The target was a DUF6275 family protein from Gemmiger.

Target sequence: MNEKDFTDRVRQMVSDYTNEHLDPTDGKRIRPEDVFIVWQCKTLQNSKAMASTVLPDGMYYEVTYDGDKHRFYLDAYKKFENRCIPA

Starting antibody Fv, with heavy (HC) and light (LC) chains each numbered sequentially: VH: EVQLLESGGGLVQPGGSLRLSCAASGFPVSINDMNWVRQAPGKGLEWVSSINVLFNANYYADSLKGRFTISRDNSKNTLYLQMNSLRAEDTAVYYCARSASVSIDIWGQGTLVTVSS VL: QSVLTQPPSASGTPGQRVTISCTGTSSDLGDDMLVSWYQQLPGTAPKLLIYGNRFRASGVPNRFSGSKSGTSASLAISGLRSEDFADYYCGTLDLSVMSWVFGGGTRLEIK

The predicted pose of the binder on its target:
Amino acid sequence: MNEKDFTDRVRQMVSDYTNEHLDPTDGKRIRPEDVFIVWQCKTLQNSKAMASTVLPDGMYYEVTYDGDKHRFYLDAYKKFENRCIPA
Amino acid sequence: EVQLLESGGGLVQPGGSLRLSCAASGFPVSINDMNWVRQAPGKGLEWVSSINVLFNANYYADSLKGRFTISRDNSKNTLYLQMNSLRAEDTAVYYCARSASVSIDIWGQGTLVTVSS
Amino acid sequence: QSVLTQPPSASGTPGQRVTISCTGTSSDLGDDMLVSWYQQLPGTAPKLLIYGNRFRASGVPNRFSGSKSGTSASLAISGLRSEDFADYYCGTLDLSVMSWVFGGGTRLEIK
Repeated sequence: MNEKDFTDRVRQMVSDYTNEHLDPTDGKRIRPEDVFIVWQCKTLQNSKAMASTVLPDGMYYEVTYDGDKHRFYLDAYKKFENRCIPA
Repeated sequence: EVQLLESGGGLVQPGGSLRLSCAASGFPVSINDMNWVRQAPGKGLEWVSSINVLFNANYYADSLKGRFTISRDNSKNTLYLQMNSLRAEDTAVYYCARSASVSIDIWGQGTLVTVSS
Repeated sequence: QSVLTQPPSASGTPGQRVTISCTGTSSDLGDDMLVSWYQQLPGTAPKLLIYGNRFRASGVPNRFSGSKSGTSASLAISGLRSEDFADYYCGTLDLSVMSWVFGGGTRLEIK
């Protein structure tokens, strides 16, 4: 799967997930163009990206393409805590 | 009641130093992206510096050339801007600001820094 | 470094509609630019009006709206009121270098 096809699928999947989990009374809906890629990488047949949306909800998403099994995974994250720990 | 309150501005001579403080209330600075944005008299907004909590990294406008340092004290819920080697062109109102996703949603009222001989 | 260009001024009369443009002048701010709009009333701090090109911040009246086409974004204000006299800034986060960029601002006069 080339980079553009992967990022297009990431934007679609994250937008769909977000719209499925919005409060129905909120009235907001997002589109794939409201999703942005934070970082991405490709290793052999696999691809992964971290994305977020324009919404101020604190959500991040990791989308993984498993090229061997031809399937995607979506992980939804929200930051709970940030600590600085000396090495 | 989310608030940001800047302090530490004042008059300083060129080459001097100043530390700005920003007390945050209603949210923890430890898990939020925080920014300094300045505005010279009669001019537009200019981004100065950010702490990004996803990357745990500090970012600075290129024009500052290592003269400014952003930091925070999570136990005091306070953001800082250390400004060194100050120049006349650093004269501005300095705003403390929180960003959420791709917008800056909370702004302080600003503190004035005047750099003049 | 990315640049956002705004007209330095705009004007209208009460009840009219005005638009303020914001145009990216760098390829780094292409079609996926995400624009926010800020209102700065005289003597006050900026306030978020619009995020993500088109979403209104909490408490912002629906007469304020945002849109984007390509590298050009617009803030539209309908039903102009005297209280809309302010400076308006567009802004974006340049994700390639994690830096915020603001337009030069537009002074809106209500006549």

All structures and effects on binding described here were computed predictions, plausible perhaps but never measured.

The first variant changed HC phenylalanine 55 to glutamate, LC tyrosine 51 to alanine and LC arginine 54 to glutamine, and was predicted to impair binding severely. HC Phe55 had rested against target Val38. LC Tyr51 had hydrogen-bonded to target Lys28 and covered Val54, Leu55 and Pro56, while LC Arg54 had formed a salt bridge with target Asp34 and a hydrogen bond to the Arg29 backbone. The variant could not be placed reliably, perhaps because it gave up so many anchors together.

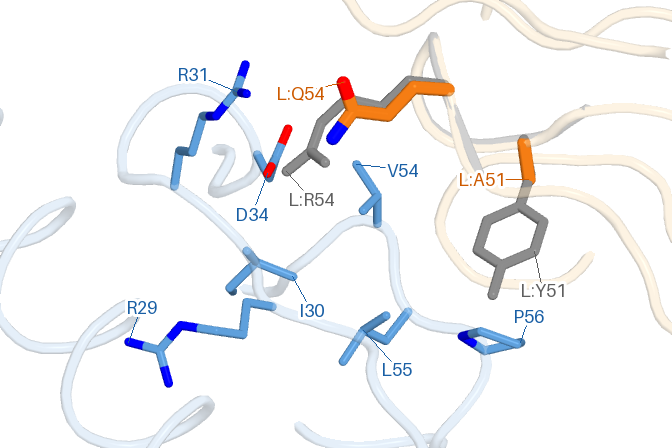
LC tyrosine 51 to alanine and arginine 54 to glutamine, overlaid on the parent pose, with old side chains gray, new ones orange and target residues, including Asp34 and Val54, blue. Dashes in these pictures mark polar contacts in a single prediction; only those that persist from model to model count as bonds in the text.

Changing LC glycine 52 to glutamine, LC arginine 54 to valine and LC phenylalanine 55 to valine was also predicted to impair binding greatly. LC Phe55 had spread across target Lys28, Arg29, Ile30 and Val54, and LC Gly52 had just grazed target Asp34 and Val54. No dependable complex emerged. Valine offers neither arginine's charge nor a ring's broad face, and glutamine may have crowded the loop.

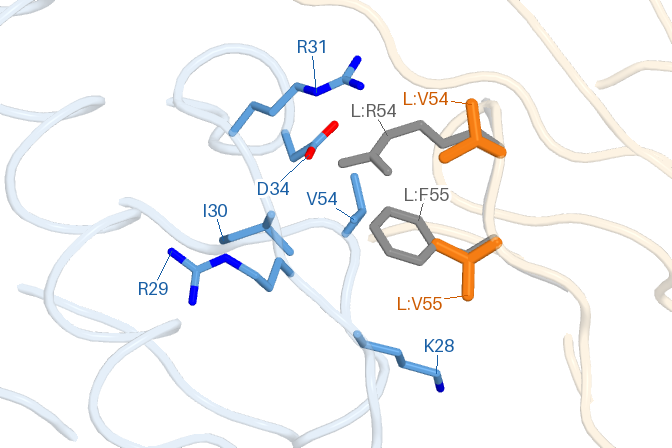
LC phenylalanine 55 and arginine 54, each to valine, overlaid on the parent pose beside target Lys28 through Arg31 and Asp34.

HC valine 102 to threonine, paired with LC arginine 54 to serine, brought another large predicted impairment. HC Val102 had lain against target Phe36 and Val54, a nonpolar patch likely to disfavor threonine's hydroxyl, and serine could not replace the salt bridge. The binding mode became uncertain, and either edit could have been responsible.

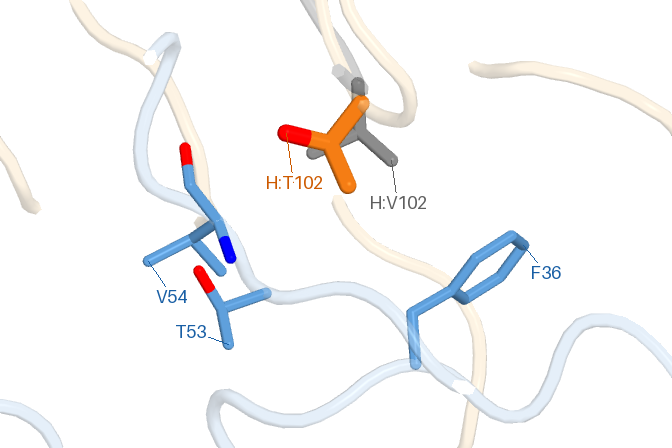
HC valine 102 to threonine, with target Phe36, Thr53 and Val54.

A variant with HC serine 101 to glycine and LC leucine 34 to phenylalanine was predicted to improve binding. HC Ser101 had hydrogen-bonded to the backbone of target Thr53, whereas glycine only brushed Thr53 through Pro56. LC Phe34 kept leucine's contacts with target Phe36 and Val54 and extended to Glu33 and Asp34. The larger ring may have covered this surface better, or glycine may have let its loop settle. Both edits entered the parent sequence, the best design so far and the basis for further edits.

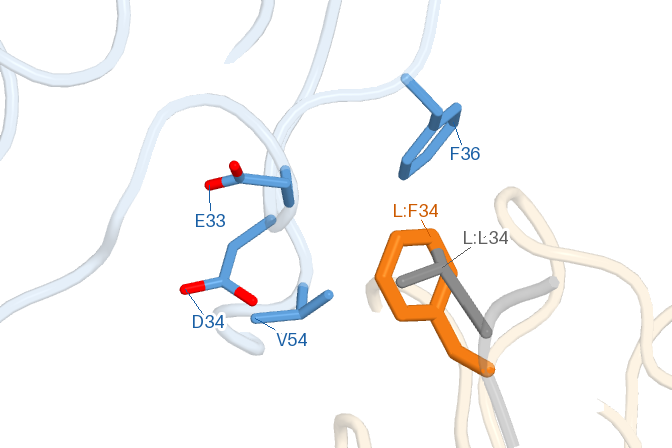
LC leucine 34 to phenylalanine, with target Glu33, Asp34, Phe36 and Val54.

Next came HC alanine 100 to serine and LC glycine 52 to phenylalanine, which were predicted to impair binding sharply. HC Ala100 had sat against target Pro56, and LC Gly52 had lightly touched target Val54. The variant's placement was unreliable, but a ring may not have fitted where glycine had been, and serine may have suited the nonpolar proline less well.

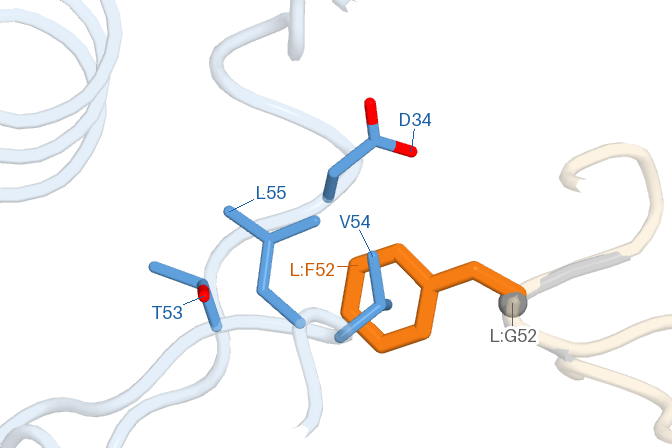
LC glycine 52 to phenylalanine, overlaid on the parent pose near target Asp34, Thr53, Val54 and Leu55.

On its own, HC isoleucine 31 to proline was predicted to improve binding. Isoleucine had contacted target Lys79 and Glu81, while proline contacted Lys79 and Phe80. Target Asn82 also became more engaged: HC Ser30 and HC Arg72 gained hydrogen bonds to its backbone, and HC Val53 came to rest against it. Because proline restricts backbone motion, it may have held the loop in a shape suited to this stretch. The edit was carried forward.

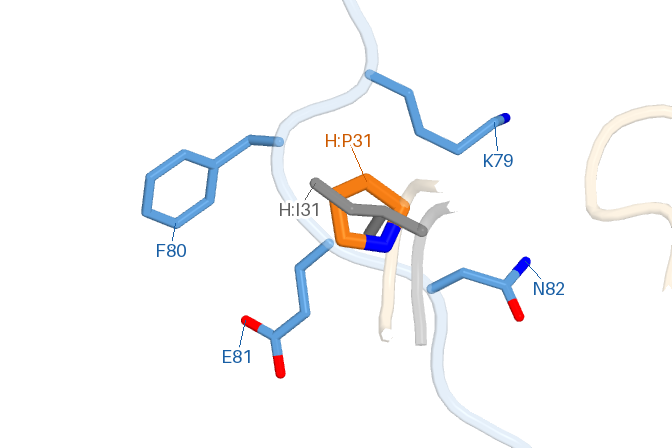
HC isoleucine 31 to proline, with target Lys79 through Asn82.

Combining HC aspartate 33 to serine, HC phenylalanine 55 to leucine and LC aspartate 32 to tyrosine left predicted binding about the same. Serine gave up a faint contact with target Tyr60, and leucine still met target Val38. LC Tyr32 reached target Arg11 and Glu33, where aspartate had lacked a stable partner. Losses elsewhere, at target Lys28, Asp34 and Pro56, may have offset that gain. The parent sequence was retained.

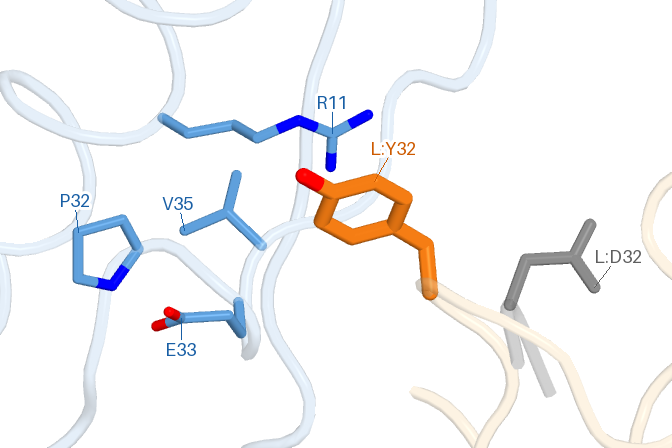
LC aspartate 32 to tyrosine, with target Arg11, Pro32, Glu33 and Val35.

HC serine 30 to threonine and HC valine 53 to asparagine were together predicted to impair binding strongly. Threonine lost serine's hydrogen bond to the backbone of target Asn82. Asparagine preserved valine's contacts with target Lys79 but no longer lay against Asn82. HC Arg72 also lost its bond to that residue's backbone, and HC Pro31 lost target Phe80. Even modest substitutions seemed able to loosen this network.

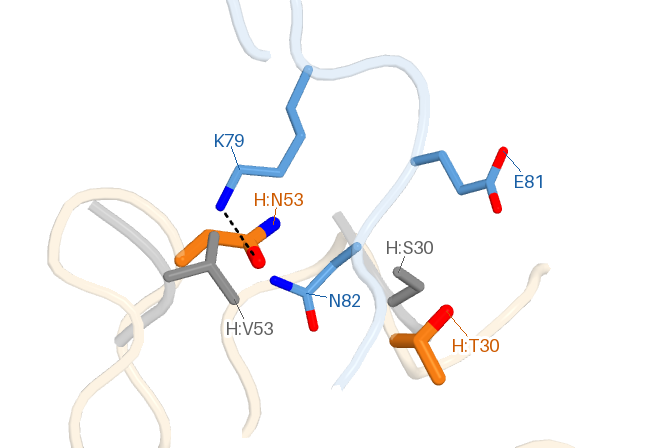
HC valine 53 to asparagine and serine 30 to threonine, with target Lys79, Glu81 and Asn82.

Another variant carried HC leucine 54 to arginine, HC asparagine 56 to glutamine and LC tyrosine 51 to phenylalanine, and was predicted to impair binding. Leucine had touched target Val38, Met50 and Tyr60, but arginine kept only Tyr60, plausibly because its charge suited that nonpolar patch poorly. Glutamine preserved the hydrogen bond to target Asn82. LC Phe51 kept the ring contacts but, lacking a hydroxyl, lost the hydrogen bond to target Lys28, and LC Phe34 slipped off target Phe36. These edits were dropped.

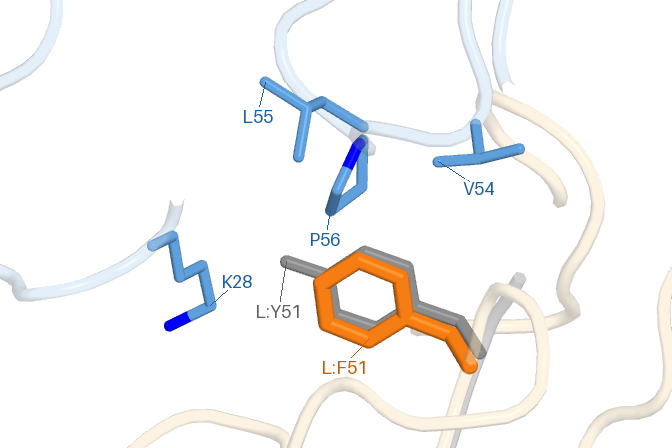
LC tyrosine 51 to phenylalanine, with target Lys28, Val54, Leu55 and Pro56.

Tried alone, LC aspartate 32 to tyrosine was predicted to leave binding essentially unchanged. The ring again met target Arg11 and Glu33, while HC Asp105 lost target Pro56 and LC Phe55 lost target Asp34. The new contacts apparently amounted to an even trade, and the edit was not kept.

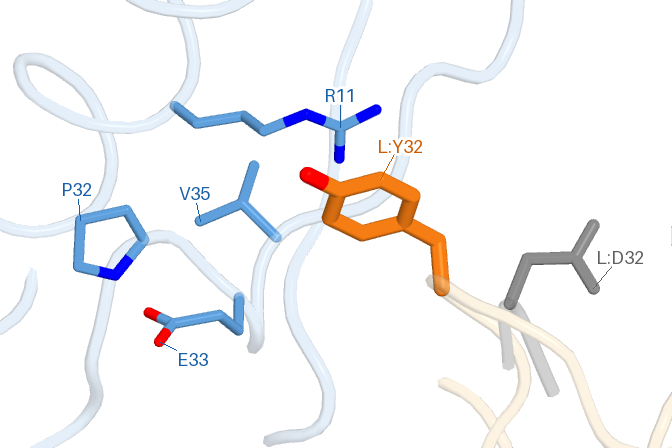
LC aspartate 32 to tyrosine, beside target Arg11, Pro32, Glu33 and Val35.

With HC proline 31 to tyrosine, HC leucine 54 to alanine and LC tyrosine 51 to isoleucine, predicted binding was greatly impaired. The edits removed the proline beside target Lys79 and Phe80, shortened the side chain facing target Val38, Met50 and Tyr60, and eliminated the hydroxyl bonded to target Lys28. The modelled complex was too uncertain to show which loss mattered.

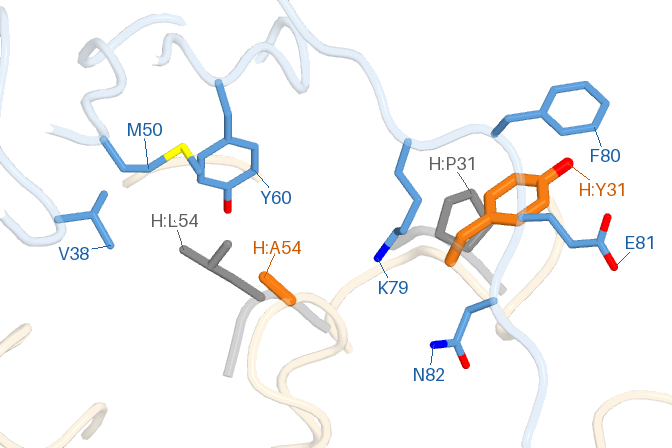
HC proline 31 to tyrosine and leucine 54 to alanine, with target Val38, Met50, Tyr60 and Lys79 through Asn82.

HC aspartate 33 to serine, LC aspartate 32 to tyrosine and LC methionine 33 to phenylalanine were jointly predicted to improve binding. This time LC Tyr32 lay against target Phe36 and hydrogen-bonded to the Ile37 backbone, a setting suited to a ring with a polar tip. LC Arg54 recovered its bond to the target Arg29 backbone, though LC Phe55 lost target Asp34. Neither HC Ser33 nor LC Phe33 touched the target consistently. LC Phe33 may have redirected the neighboring tyrosine, but no variant isolated its effect. All three edits joined the parent sequence.

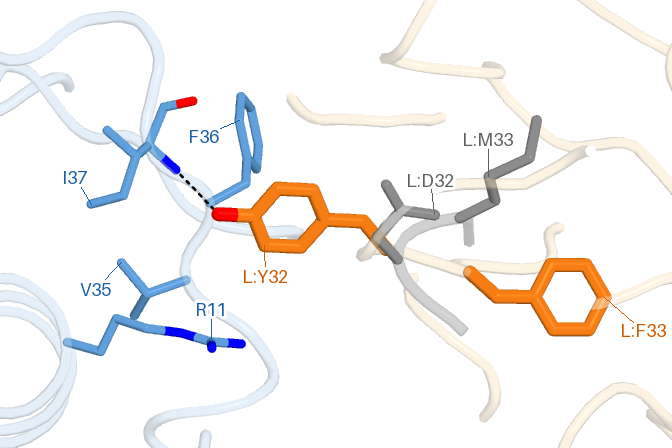
LC aspartate 32 to tyrosine and methionine 33 to phenylalanine, with target Arg11, Val35, Phe36 and Ile37.

The single edit HC proline 31 to glycine was predicted to impair binding. Glycine only skimmed target Lys79 and Phe80, where proline had made firm contact. Nearby hydrogen bonds rearranged, with HC Val53 gaining one to target Lys79, while LC Arg54 lost its bond to target Arg29. Proline probably supplied both contact surface and rigidity, and it stayed.

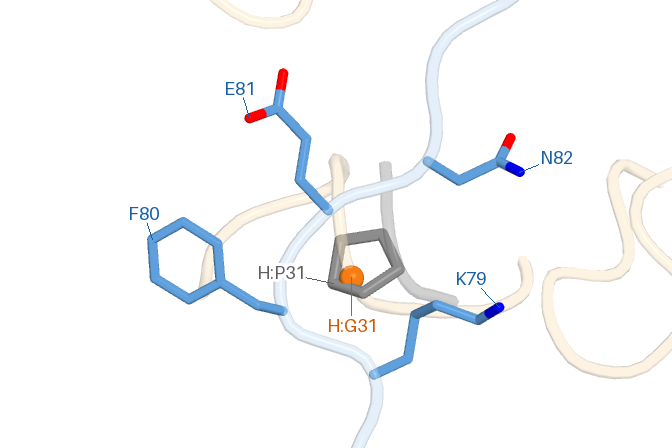
HC proline 31 to glycine, with target Lys79 through Asn82.

Changing HC leucine 54 to valine and LC phenylalanine 55 to glutamine was predicted to impair binding severely. In this parent sequence, the leucine had contacted target Tyr60, and the phenylalanine had covered target Lys28, Arg29, Ile30 and Val54. No trustworthy arrangement was found. Valine may have fallen short, and polar glutamine was probably a poor substitute for the ring.

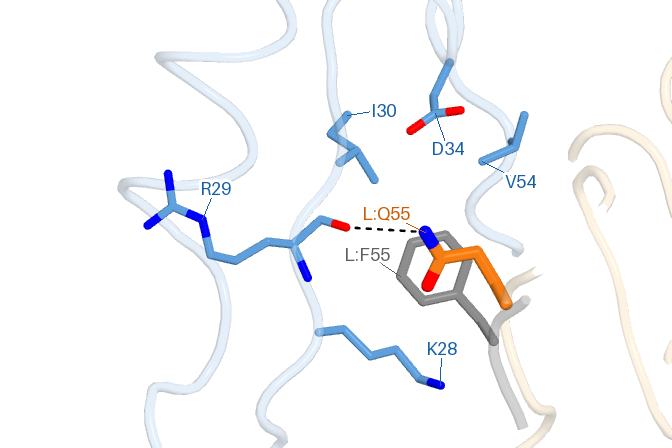
LC phenylalanine 55 to glutamine, with target Lys28, Arg29, Ile30, Asp34 and Val54.

HC phenylalanine 55 to histidine, HC glycine 101 to isoleucine and LC arginine 54 to aspartate produced a large predicted impairment. Histidine made the partner of target Val38 more polar, isoleucine added bulk where glycine had skirted target Thr53 through Pro56, and aspartate put a like charge opposite target Asp34. Any of these could have contributed, and the variant's position on the target remained unresolved.

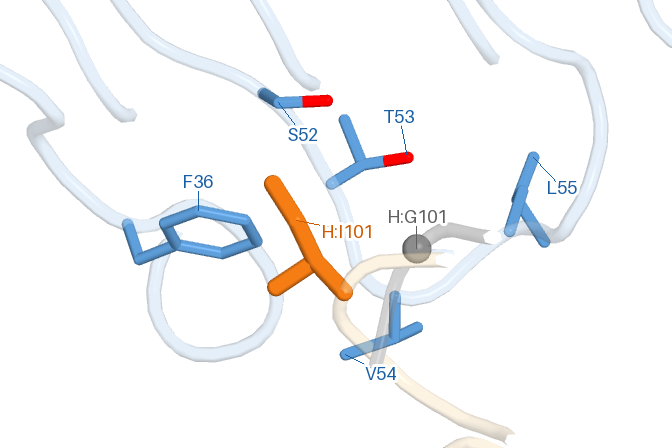
HC glycine 101 to isoleucine, overlaid on the parent pose near target Phe36 and Ser52 through Leu55.

The best design overall carried HC isoleucine 31 to proline, aspartate 33 to serine and serine 101 to glycine, together with LC aspartate 32 to tyrosine, methionine 33 to phenylalanine and leucine 34 to phenylalanine. It was predicted to bind far better than the starting antibody, and its interface was modelled with confidence.

Final sequence: VH: EVQLLESGGGLVQPGGSLRLSCAASGFPVSPNSMNWVRQAPGKGLEWVSSINVLFNANYYADSLKGRFTISRDNSKNTLYLQMNSLRAEDTAVYYCARSAGVSIDIWGQGTLVTVSS VL: QSVLTQPPSASGTPGQRVTISCTGTSSDLGDYFFVSWYQQLPGTAPKLLIYGNRFRASGVPNRFSGSKSGTSASLAISGLRSEDFADYYCGTLDLSVMSWVFGGGTRLEIK

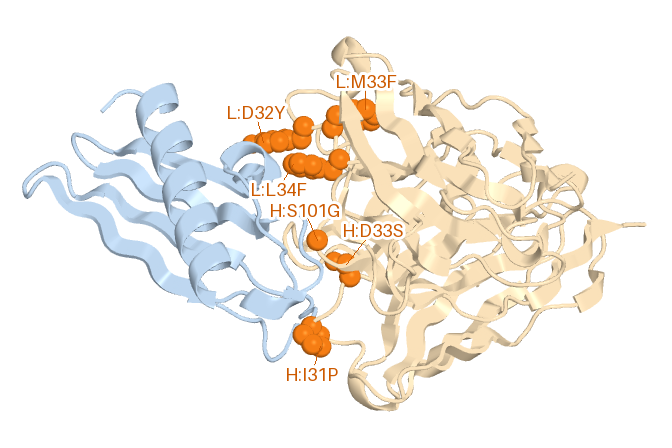
The whole final complex, with the target pale blue, the binder pale orange and side chains that differ from the start as orange spheres.

The predictions favored a binder that covered target Phe36 and Val54 with aromatic and nonpolar side chains. LC Phe34 and HC Val102 met both, while LC Leu95 and LC Tyr32 met Phe36, the tyrosine doing so only in the variant with LC Phe33. Nearby, the favored designs kept LC Tyr51 for its ring and its hydrogen bond to target Lys28, a positive LC Arg54 opposite target Asp34, and an aromatic LC Phe55 across target Lys28 through Ile30.

Along target Lys79 through Asn82, the predictions favored a rigid HC Pro31, a nonpolar HC Val53 and hydrogen bonds to Asn82 from HC Ser30, Asn56, Arg72 and Asn74. Hydrophobic HC Leu54 and Phe55 covered target Tyr60 and Val38. Variants fared poorly when they replaced LC Arg54, removed the rings at LC 51 or 55, added bulk at LC 52 or HC 101, or put polar groups against nonpolar patches. Those warnings came from combined edits, so the clearest evidence for any single position was the preference for proline over isoleucine or glycine at HC 31.